# Nanobody variants against ribosomal protein L29

The target is the 50S ribosomal protein L29 from Planctomycetota.

Target sequence: MSLKNGIELENTQRKLARLERRFETLRQEPCEDAHVRELTLRSLKQMINQFKEEIVRYRSAQAARGQPLTR

Starting nanobody, numbered sequentially along the chain: DVQLVESGGGLVQPGGSLRLSCAASGFTPYILAMGWFRQAPGKEREFIGAINTINGKTFYAVSEKGRFTISRDNSKNTLYLQMNSLRPEDTAVYYCAAGPVDFDDEEDVFYWGQGTLVTVSS

Co-folded model of the target and the binder:
């Protein structure tokens, strides 16, 4: 999915930051259900990687058009 | 894309019951939790409860002792909220919510429905 504008970029960056925070917290906390934690970490990592790729793609397109980056 | 569509809202008398449904489409393996929030007029949106989609465990806000029950039909990707002993203060727009981790506030909600209005009035 390609980001279309600065509002979508900012929303995706906010979600990415929350995903990264949750990933680190979950990795470091004591675990009651290792299976749930493992699946959750795997799912979070996939989503984090997807959002990072979308952000990089958007910034590359903006740079190619000479538009200022939103941050 | 995940889309959430609530249904089942309406007018109900005090003491009555109502069951809300939330149909999820565009399912992705990234959704670990589904749940419900509500927003009464002039108030902040508040958490009701959620269910973990991997192990089926439910978690409720402390204030929702025993009147509300969350369940899920895995075969239809449908979330339910059973509301019993309804009171006028339960009048609100009820939102289906989903996210990649268990949640009890809006910070970890990634997908929202449009909401369904529940009015409890005589």
């Amino acid at each position: 999915m390609s980001l279309k504008n600065g509002i979508e970029l900012e929303n995706t960056q906010r979600k990415l930051a929350r995903l990264e925070r949750r990933f680190e917290t979950l990795r470091q906390e004591p675990c009651e259900d290792a299976h749930v934690r493992e699946l959750t970490l795997r799912s979070l990592k996939q989503m984090i990687n997807q959002f990072k790729e979308e952000i990089v793609r958007y910034r590359s397109a903006q740079a190619a058009r000479g538009q200022p980056l939103t941050r | 894309d995940v889309q959430l569509v609530e249904s089942g809202g309406g007018l109900v008398q005090p003491g009555g019951s109502l069951r809300l449904s939330c149909a999820a489409s565009g399912f992705t393996p990234y959704i670990l939790a589904m749940g419900w929030f509500r927003q009464a007029p002039g108030k902040e949106r508040e958490f009701i409860g959620a269910i973990n989609t991997i192990n089926g465990k439910t978690f409720y806000a402390v204030s929702e002792k025993g009147r509300f029950t969350i369940s899920r039909d895995n075969s239809k990707n449908t979330l339910y909220l059973q509301m019993n002993s309804l009171r006028p203060e339960d009048t609100a727009v009820y939102y289906c919510a989903a996210g990649p981790v268990d949640f009890d506030d809006e910070e970890d909600v990634f997908y929202w429905g449009q909401g369904t209005l529940v009015t409890v009035s005589s």

All structures and binding effects here are computed rather than measured.

## Design 1: Tyr111Ile

Problem: If we make the Tyr111Ile swap in the binder's CDR3 loop, does it hold the target any differently?

Solution: Yes, it is predicted to lose hold relative to the starting design, our baseline. Tyr111 only grazes target Met47, yet with isoleucine no reliable binding arrangement emerges. So slight a contact does not explain the loss.

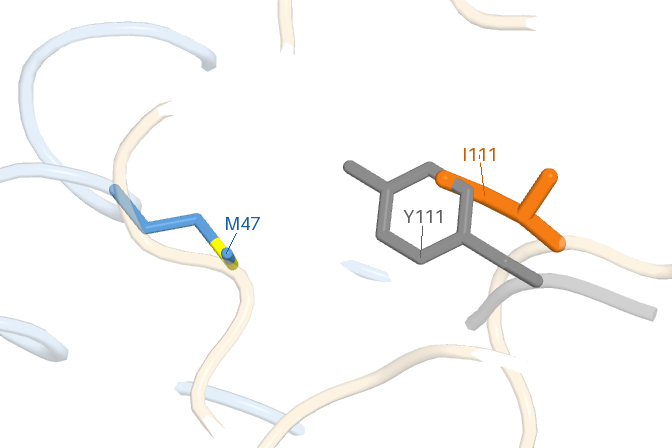
Tyr111Ile beside target Met47, with the old side chain gray, the new one orange and the target blue. In every panel, a dashed line is a polar contact in that particular model; a bond that most other predictions lack is treated as absent in the text.

## Design 2: Pro29Lys and Val101Leu

Problem: A colleague thinks Pro29Lys in CDR1 with Val101Leu in CDR3 binds more poorly than the baseline. Is that so?

Solution: Yes, the prediction agrees. Pro29 makes a backbone hydrogen bond to target Ser43, and Val101 rests against target Arg22 and Leu44. The variant cannot be placed with confidence, and neither swap can be blamed alone.

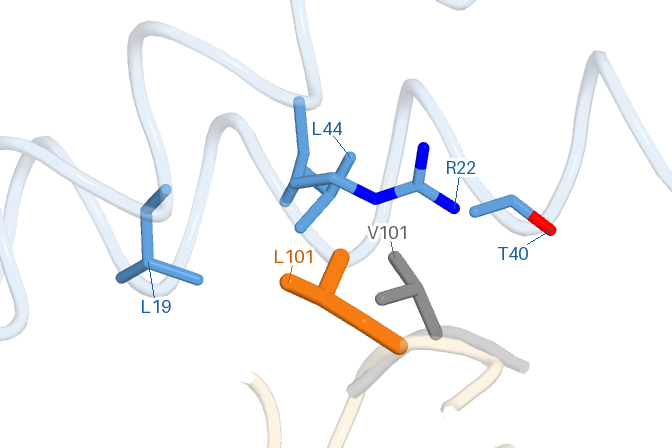
Val101Leu, overlaid on the baseline's pose, with target Leu19, Arg22, Thr40 and Leu44.

## Design 3: Pro100Gly

Problem: What should we expect from Pro100Gly in CDR3?

Solution: Probably diminished binding. The proline ring lies against target Leu44, whereas the glycine variant has no clear docking position. Glycine removes nonpolar surface and frees the backbone, and either could matter.

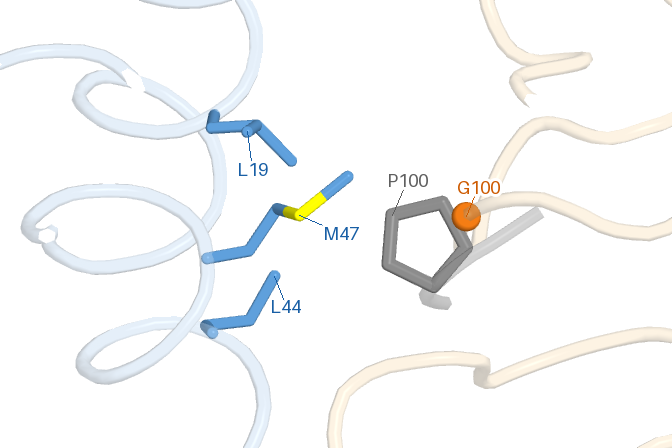
Pro100Gly with target Leu19, Leu44 and Met47.

## Design 4: Tyr30Asn and Phe110Gln

Problem: So if we introduce Tyr30Asn in CDR1 and Phe110Gln in CDR3, does binding go down?

Solution: Yes, predicted binding drops. Tyr30 leans on target Gln46 and Met47. Phe110 nestles among target Lys15, Leu19, Met47 and Phe51, with a backbone hydrogen bond to Lys15. The new contacts are uncertain. Polar glutamine plausibly suits that greasy patch poorly, though the two swaps are not separated.

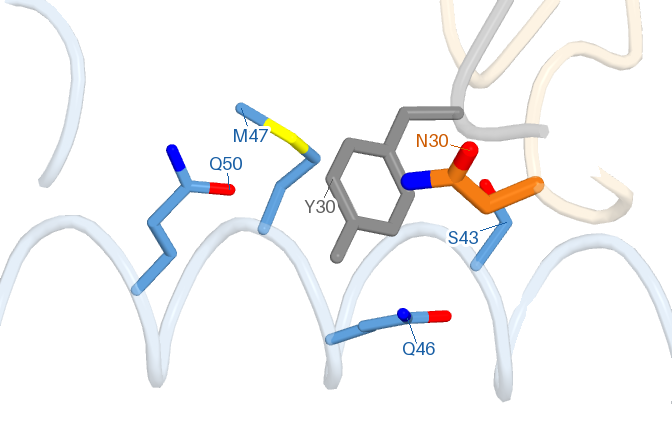
Tyr30Asn with target Ser43, Gln46, Met47 and Gln50.

## Design 5: Asn52Gln

Problem: Does Asn52Gln in CDR2 leave binding unchanged?

Solution: No, computed binding goes down. Asn52 just brushes target Val36. Glutamine keeps the amide and adds one methylene, yet no dependable complex results. The contacts leave this unexplained.

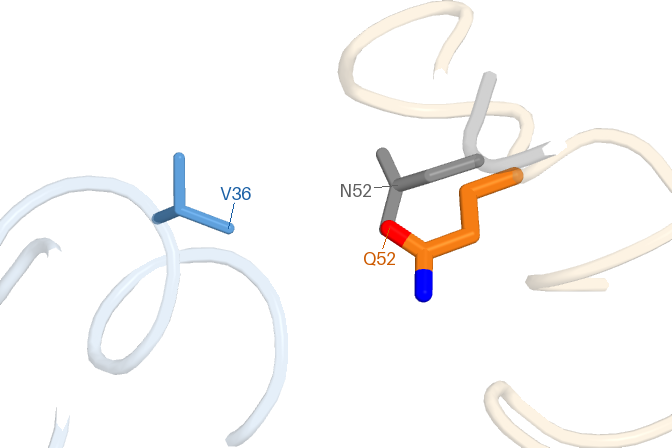
Asn52Gln with target Val36.

## Design 6: Phe110Trp

Problem: If we swap in Phe110Trp, does the binder's grip change?

Solution: Yes, the modelled grip weakens. Phenylalanine fits against target Lys15, Leu19, Met47 and Phe51, while the tryptophan variant finds no convincing placement. Being aromatic is apparently not enough here, and ring size or shape may count too.

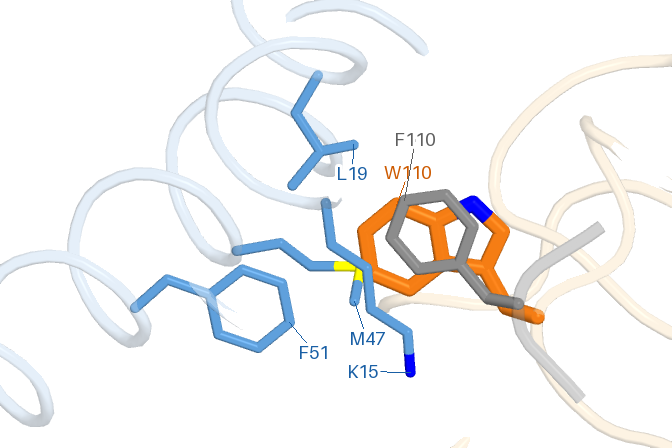
Phe110Trp with target Lys15, Leu19, Met47 and Phe51.

## Design 7: Pro100Thr and Phe110Tyr

Problem: Is my colleague justified in expecting weaker binding from Pro100Thr with Phe110Tyr?

Solution: Yes, binding is predicted to weaken. Pro100 meets target Leu44, and Phe110 covers the patch around target Leu19 and Phe51. Both swaps bring hydroxyls to largely nonpolar contacts, which may be costly, but the variant's geometry is uncertain and either could be responsible.

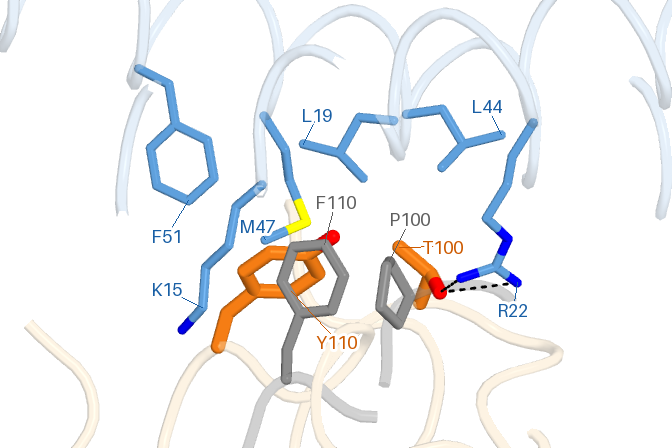
Pro100Thr and Phe110Tyr with target Lys15, Leu19, Arg22, Leu44, Met47 and Phe51.

## Design 8: Tyr30Thr

Problem: What is the expected outcome of Tyr30Thr?

Solution: Probably unchanged binding, so the baseline stays. Threonine keeps tyrosine's contacts with target Gln46 and Met47 and adds a backbone hydrogen bond to target Ser43. Binder position 30 seems not to need a large ring.

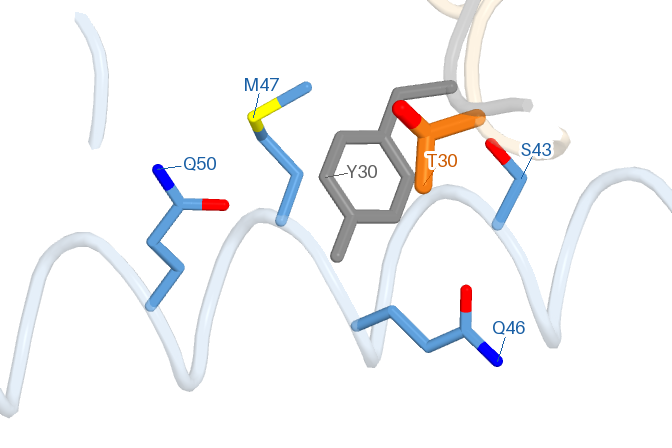
Tyr30Thr with target Ser43, Gln46, Met47 and Gln50.

## Design 9: Pro29Lys and Tyr30Trp

Problem: If we introduce Pro29Lys and Tyr30Trp together, does binding fall?

Solution: No, it is predicted to hold steady, and neither swap is kept. Lys29 loses the backbone hydrogen bond and only skims target Ser43 and Gln46. Trp30 hydrogen-bonds to target Gln46, where tyrosine simply packed, and lies against target Met47 and Gln50. The gains and losses may cancel.

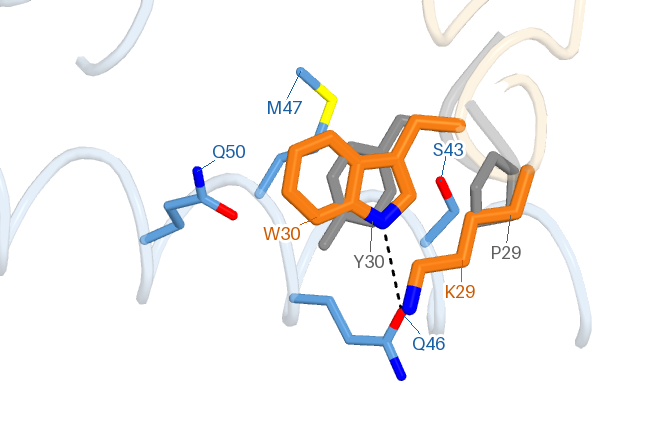
Pro29Lys and Tyr30Trp with target Ser43, Gln46, Met47 and Gln50.

## Design 10: Tyr30Asn and Val101Tyr

Problem: Does pairing Tyr30Asn with Val101Tyr leave binding as it is?

Solution: No, predicted binding rises sharply, and this becomes the baseline. Asn30 keeps the contact with target Met47 but gives up Gln46. Tyr101 touches target Arg22 and Leu44, just as valine does. Its broad ring might cover them more fully, but the contacts alone do not explain so large a gain, and the credit belongs to the pair.

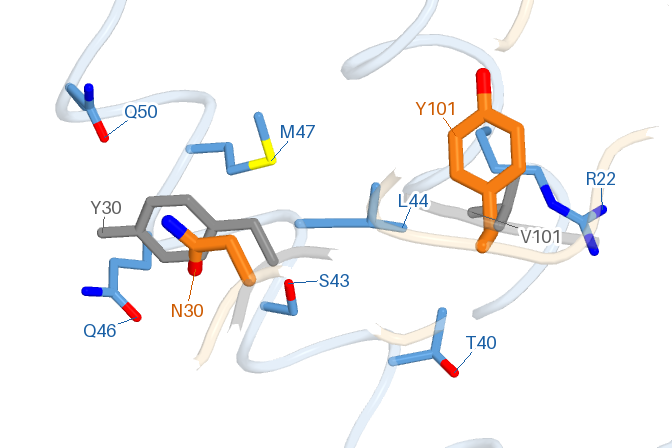
Tyr30Asn and Val101Tyr with target residues including Arg22, Leu44, Gln46 and Met47.

## Design 11: Asn52Ile and Asp108Tyr

Problem: With Asn52Ile in CDR2 and Asp108Tyr in CDR3, does the binder hold on any differently?

Solution: Yes, its predicted hold is far weaker. In this baseline, Asp108 forms a salt bridge with target Arg18, and Asn52 lightly touches target Val36. The variant has no trustworthy pose. Losing the negative charge is a plausible cause, but position 52 is also sensitive, as Asn52Gln shows.

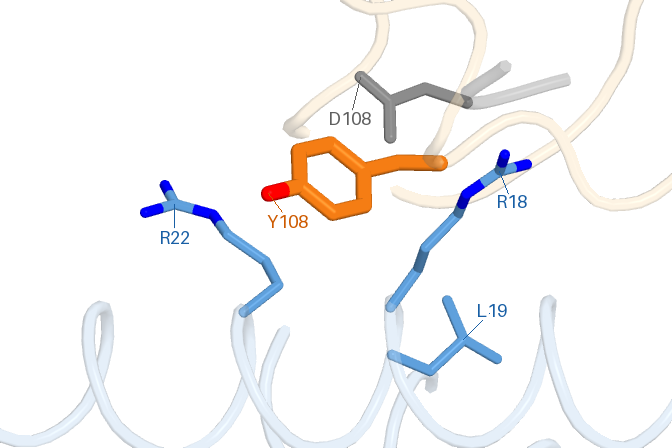
Asp108Tyr with target Arg18, Leu19 and Arg22.

## Design 12: Leu32Asn

Problem: My colleague suspects that Leu32Asn in CDR1 binds more poorly than the baseline. Do you agree?

Solution: No, it is predicted to bind more strongly, and it becomes the baseline. Leu32 sits against target Thr40 and Ser43, whereas Asn32 hydrogen-bonds to Ser43. Elsewhere, Pro29 regains its backbone hydrogen bond to that serine, Asn30 settles against it, and Phe110 recovers its backbone bond to target Lys15. A small amide suits a serine hydroxyl and may help the loops seat better.

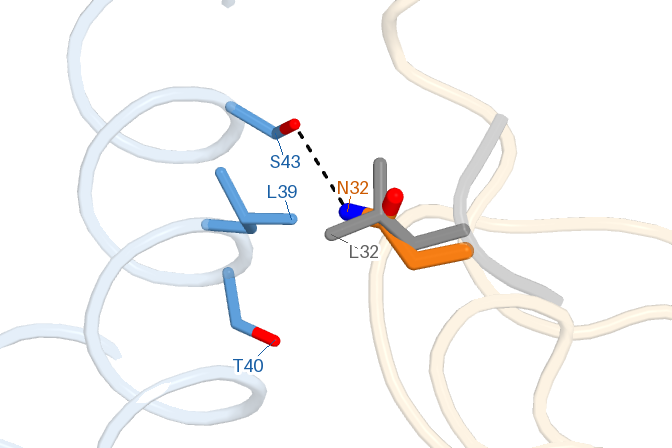
Leu32Asn with target Leu39, Thr40 and Ser43.

## Design 13: Asn30Ser and Phe110Trp

Problem: What outcome do we expect from Asn30Ser with Phe110Trp?

Solution: Diminished binding is the prediction. Asn30 touches and hydrogen-bonds to target Ser43, while Ser30 retains only the contact with target Met47. Trp110 keeps phenylalanine's neighbours but loses the backbone bond to target Lys15. Binder Pro100 and Tyr101 trade target Leu44 for Leu19, and binder Ile54 trades target Leu39 for Thr40. A bulkier ring disturbing the fit would agree with Design 6, though serine may contribute.

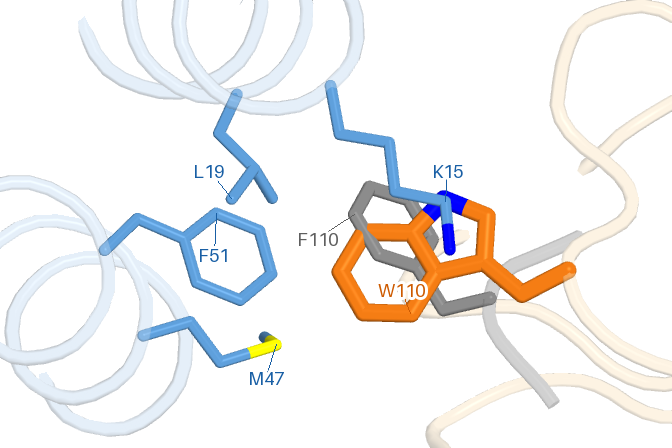
Phe110Trp with target Lys15, Leu19, Met47 and Phe51.

## Design 14: Asn55Gly and Phe110His

Problem: So if we introduce Asn55Gly in CDR2 along with Phe110His, does binding go down?

Solution: Yes, computed binding drops steeply. Glycine removes the side chain at a contact with target Val36, and histidine offers a smaller, more polar ring to target Leu19, Met47 and Phe51. Either could hurt, and no reliable structure is available to distinguish them.

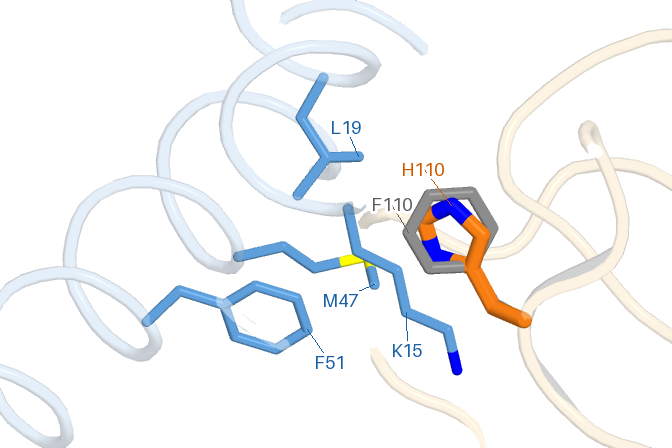
Phe110His, overlaid on the baseline's pose, with target Lys15, Leu19, Met47 and Phe51.

## Design 15: Pro100Arg

Problem: Does Pro100Arg leave binding unchanged?

Solution: No, predicted binding falls a long way. Pro100 now rests on target Leu44 and Met47, and the arginine variant cannot be docked convincingly. As with glycine and threonine, the likely trouble is the loss of a compact, rigid, nonpolar residue, perhaps compounded here by length and charge.

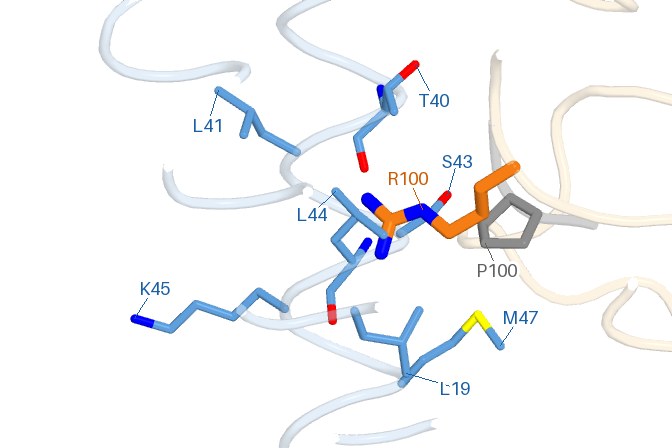
Pro100Arg, overlaid on the baseline's pose, with target residues including Leu19, Ser43, Leu44 and Met47.

## Design 16: Glu107Ala

Problem: If we swap in Glu107Ala in CDR3, does the binder hold the target any differently?

Solution: Not really; the predicted hold is about the same, and the baseline stays. Alanine gives up the salt bridge to target Arg18 but keeps the packing and backbone hydrogen bond there. Binder Pro29 also loses its backbone bond to target Ser43. Neither lost interaction appears essential in this setting.

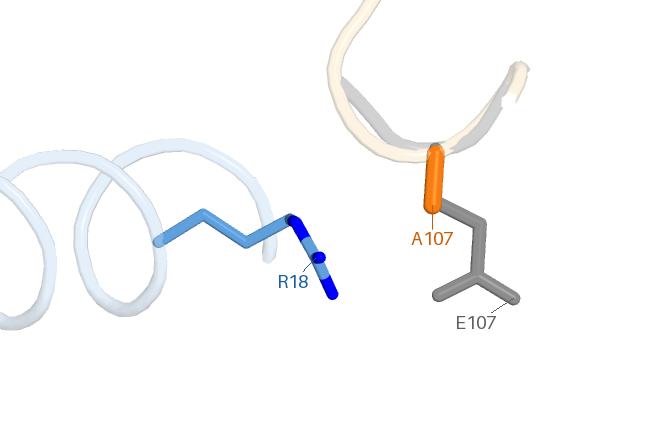
Glu107Ala with target Arg18.

## What this target wants from a binder

The best overall is Design 12, which carries Tyr30Asn, Leu32Asn and Val101Tyr. It is predicted to bind far better than the start, with moderate confidence in the modelled interface.

Final sequence: DVQLVESGGGLVQPGGSLRLSCAASGFTPNINAMGWFRQAPGKEREFIGAINTINGKTFYAVSEKGRFTISRDNSKNTLYLQMNSLRPEDTAVYYCAAGPYDFDDEEDVFYWGQGTLVTVSS

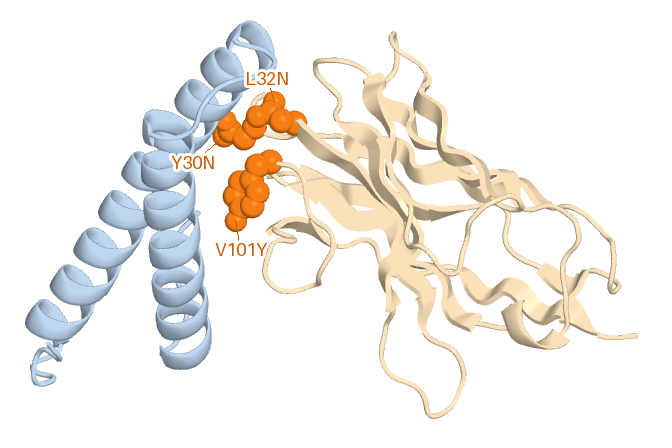
The final complex, with the target pale blue, the binder pale orange and side chains that differ from the start as orange spheres.

In CDR3, the predictions favor well-fitted rings against the target's helices. Phe110 covers target Lys15, Leu19, Met47 and Phe51, Pro100 meets target Leu44 and Met47, and Tyr101 lies on target Arg22 and Leu44, although its benefit is seen only together with Asn30. Beside target Arg18, the charge of binder Asp108 may be worth keeping, while that of Glu107 looks dispensable.

In CDR1, they favor small polar side chains around target Ser43, which hydrogen-bonds with both Asn30 and Asn32. Position 30 accepts some variety, and the clearest single gain is asparagine at position 32. In CDR2, Ile54 and Asn55 complete the interface around target Val36, though neither is tested alone.

The predictions argue against replacing Pro100 or Phe110, since every design that does so fares worse, whether the swap comes alone or paired. They also disfavor Asn52Gln and Tyr111Ile, so a binder residue that hardly reaches the target is not necessarily free to change.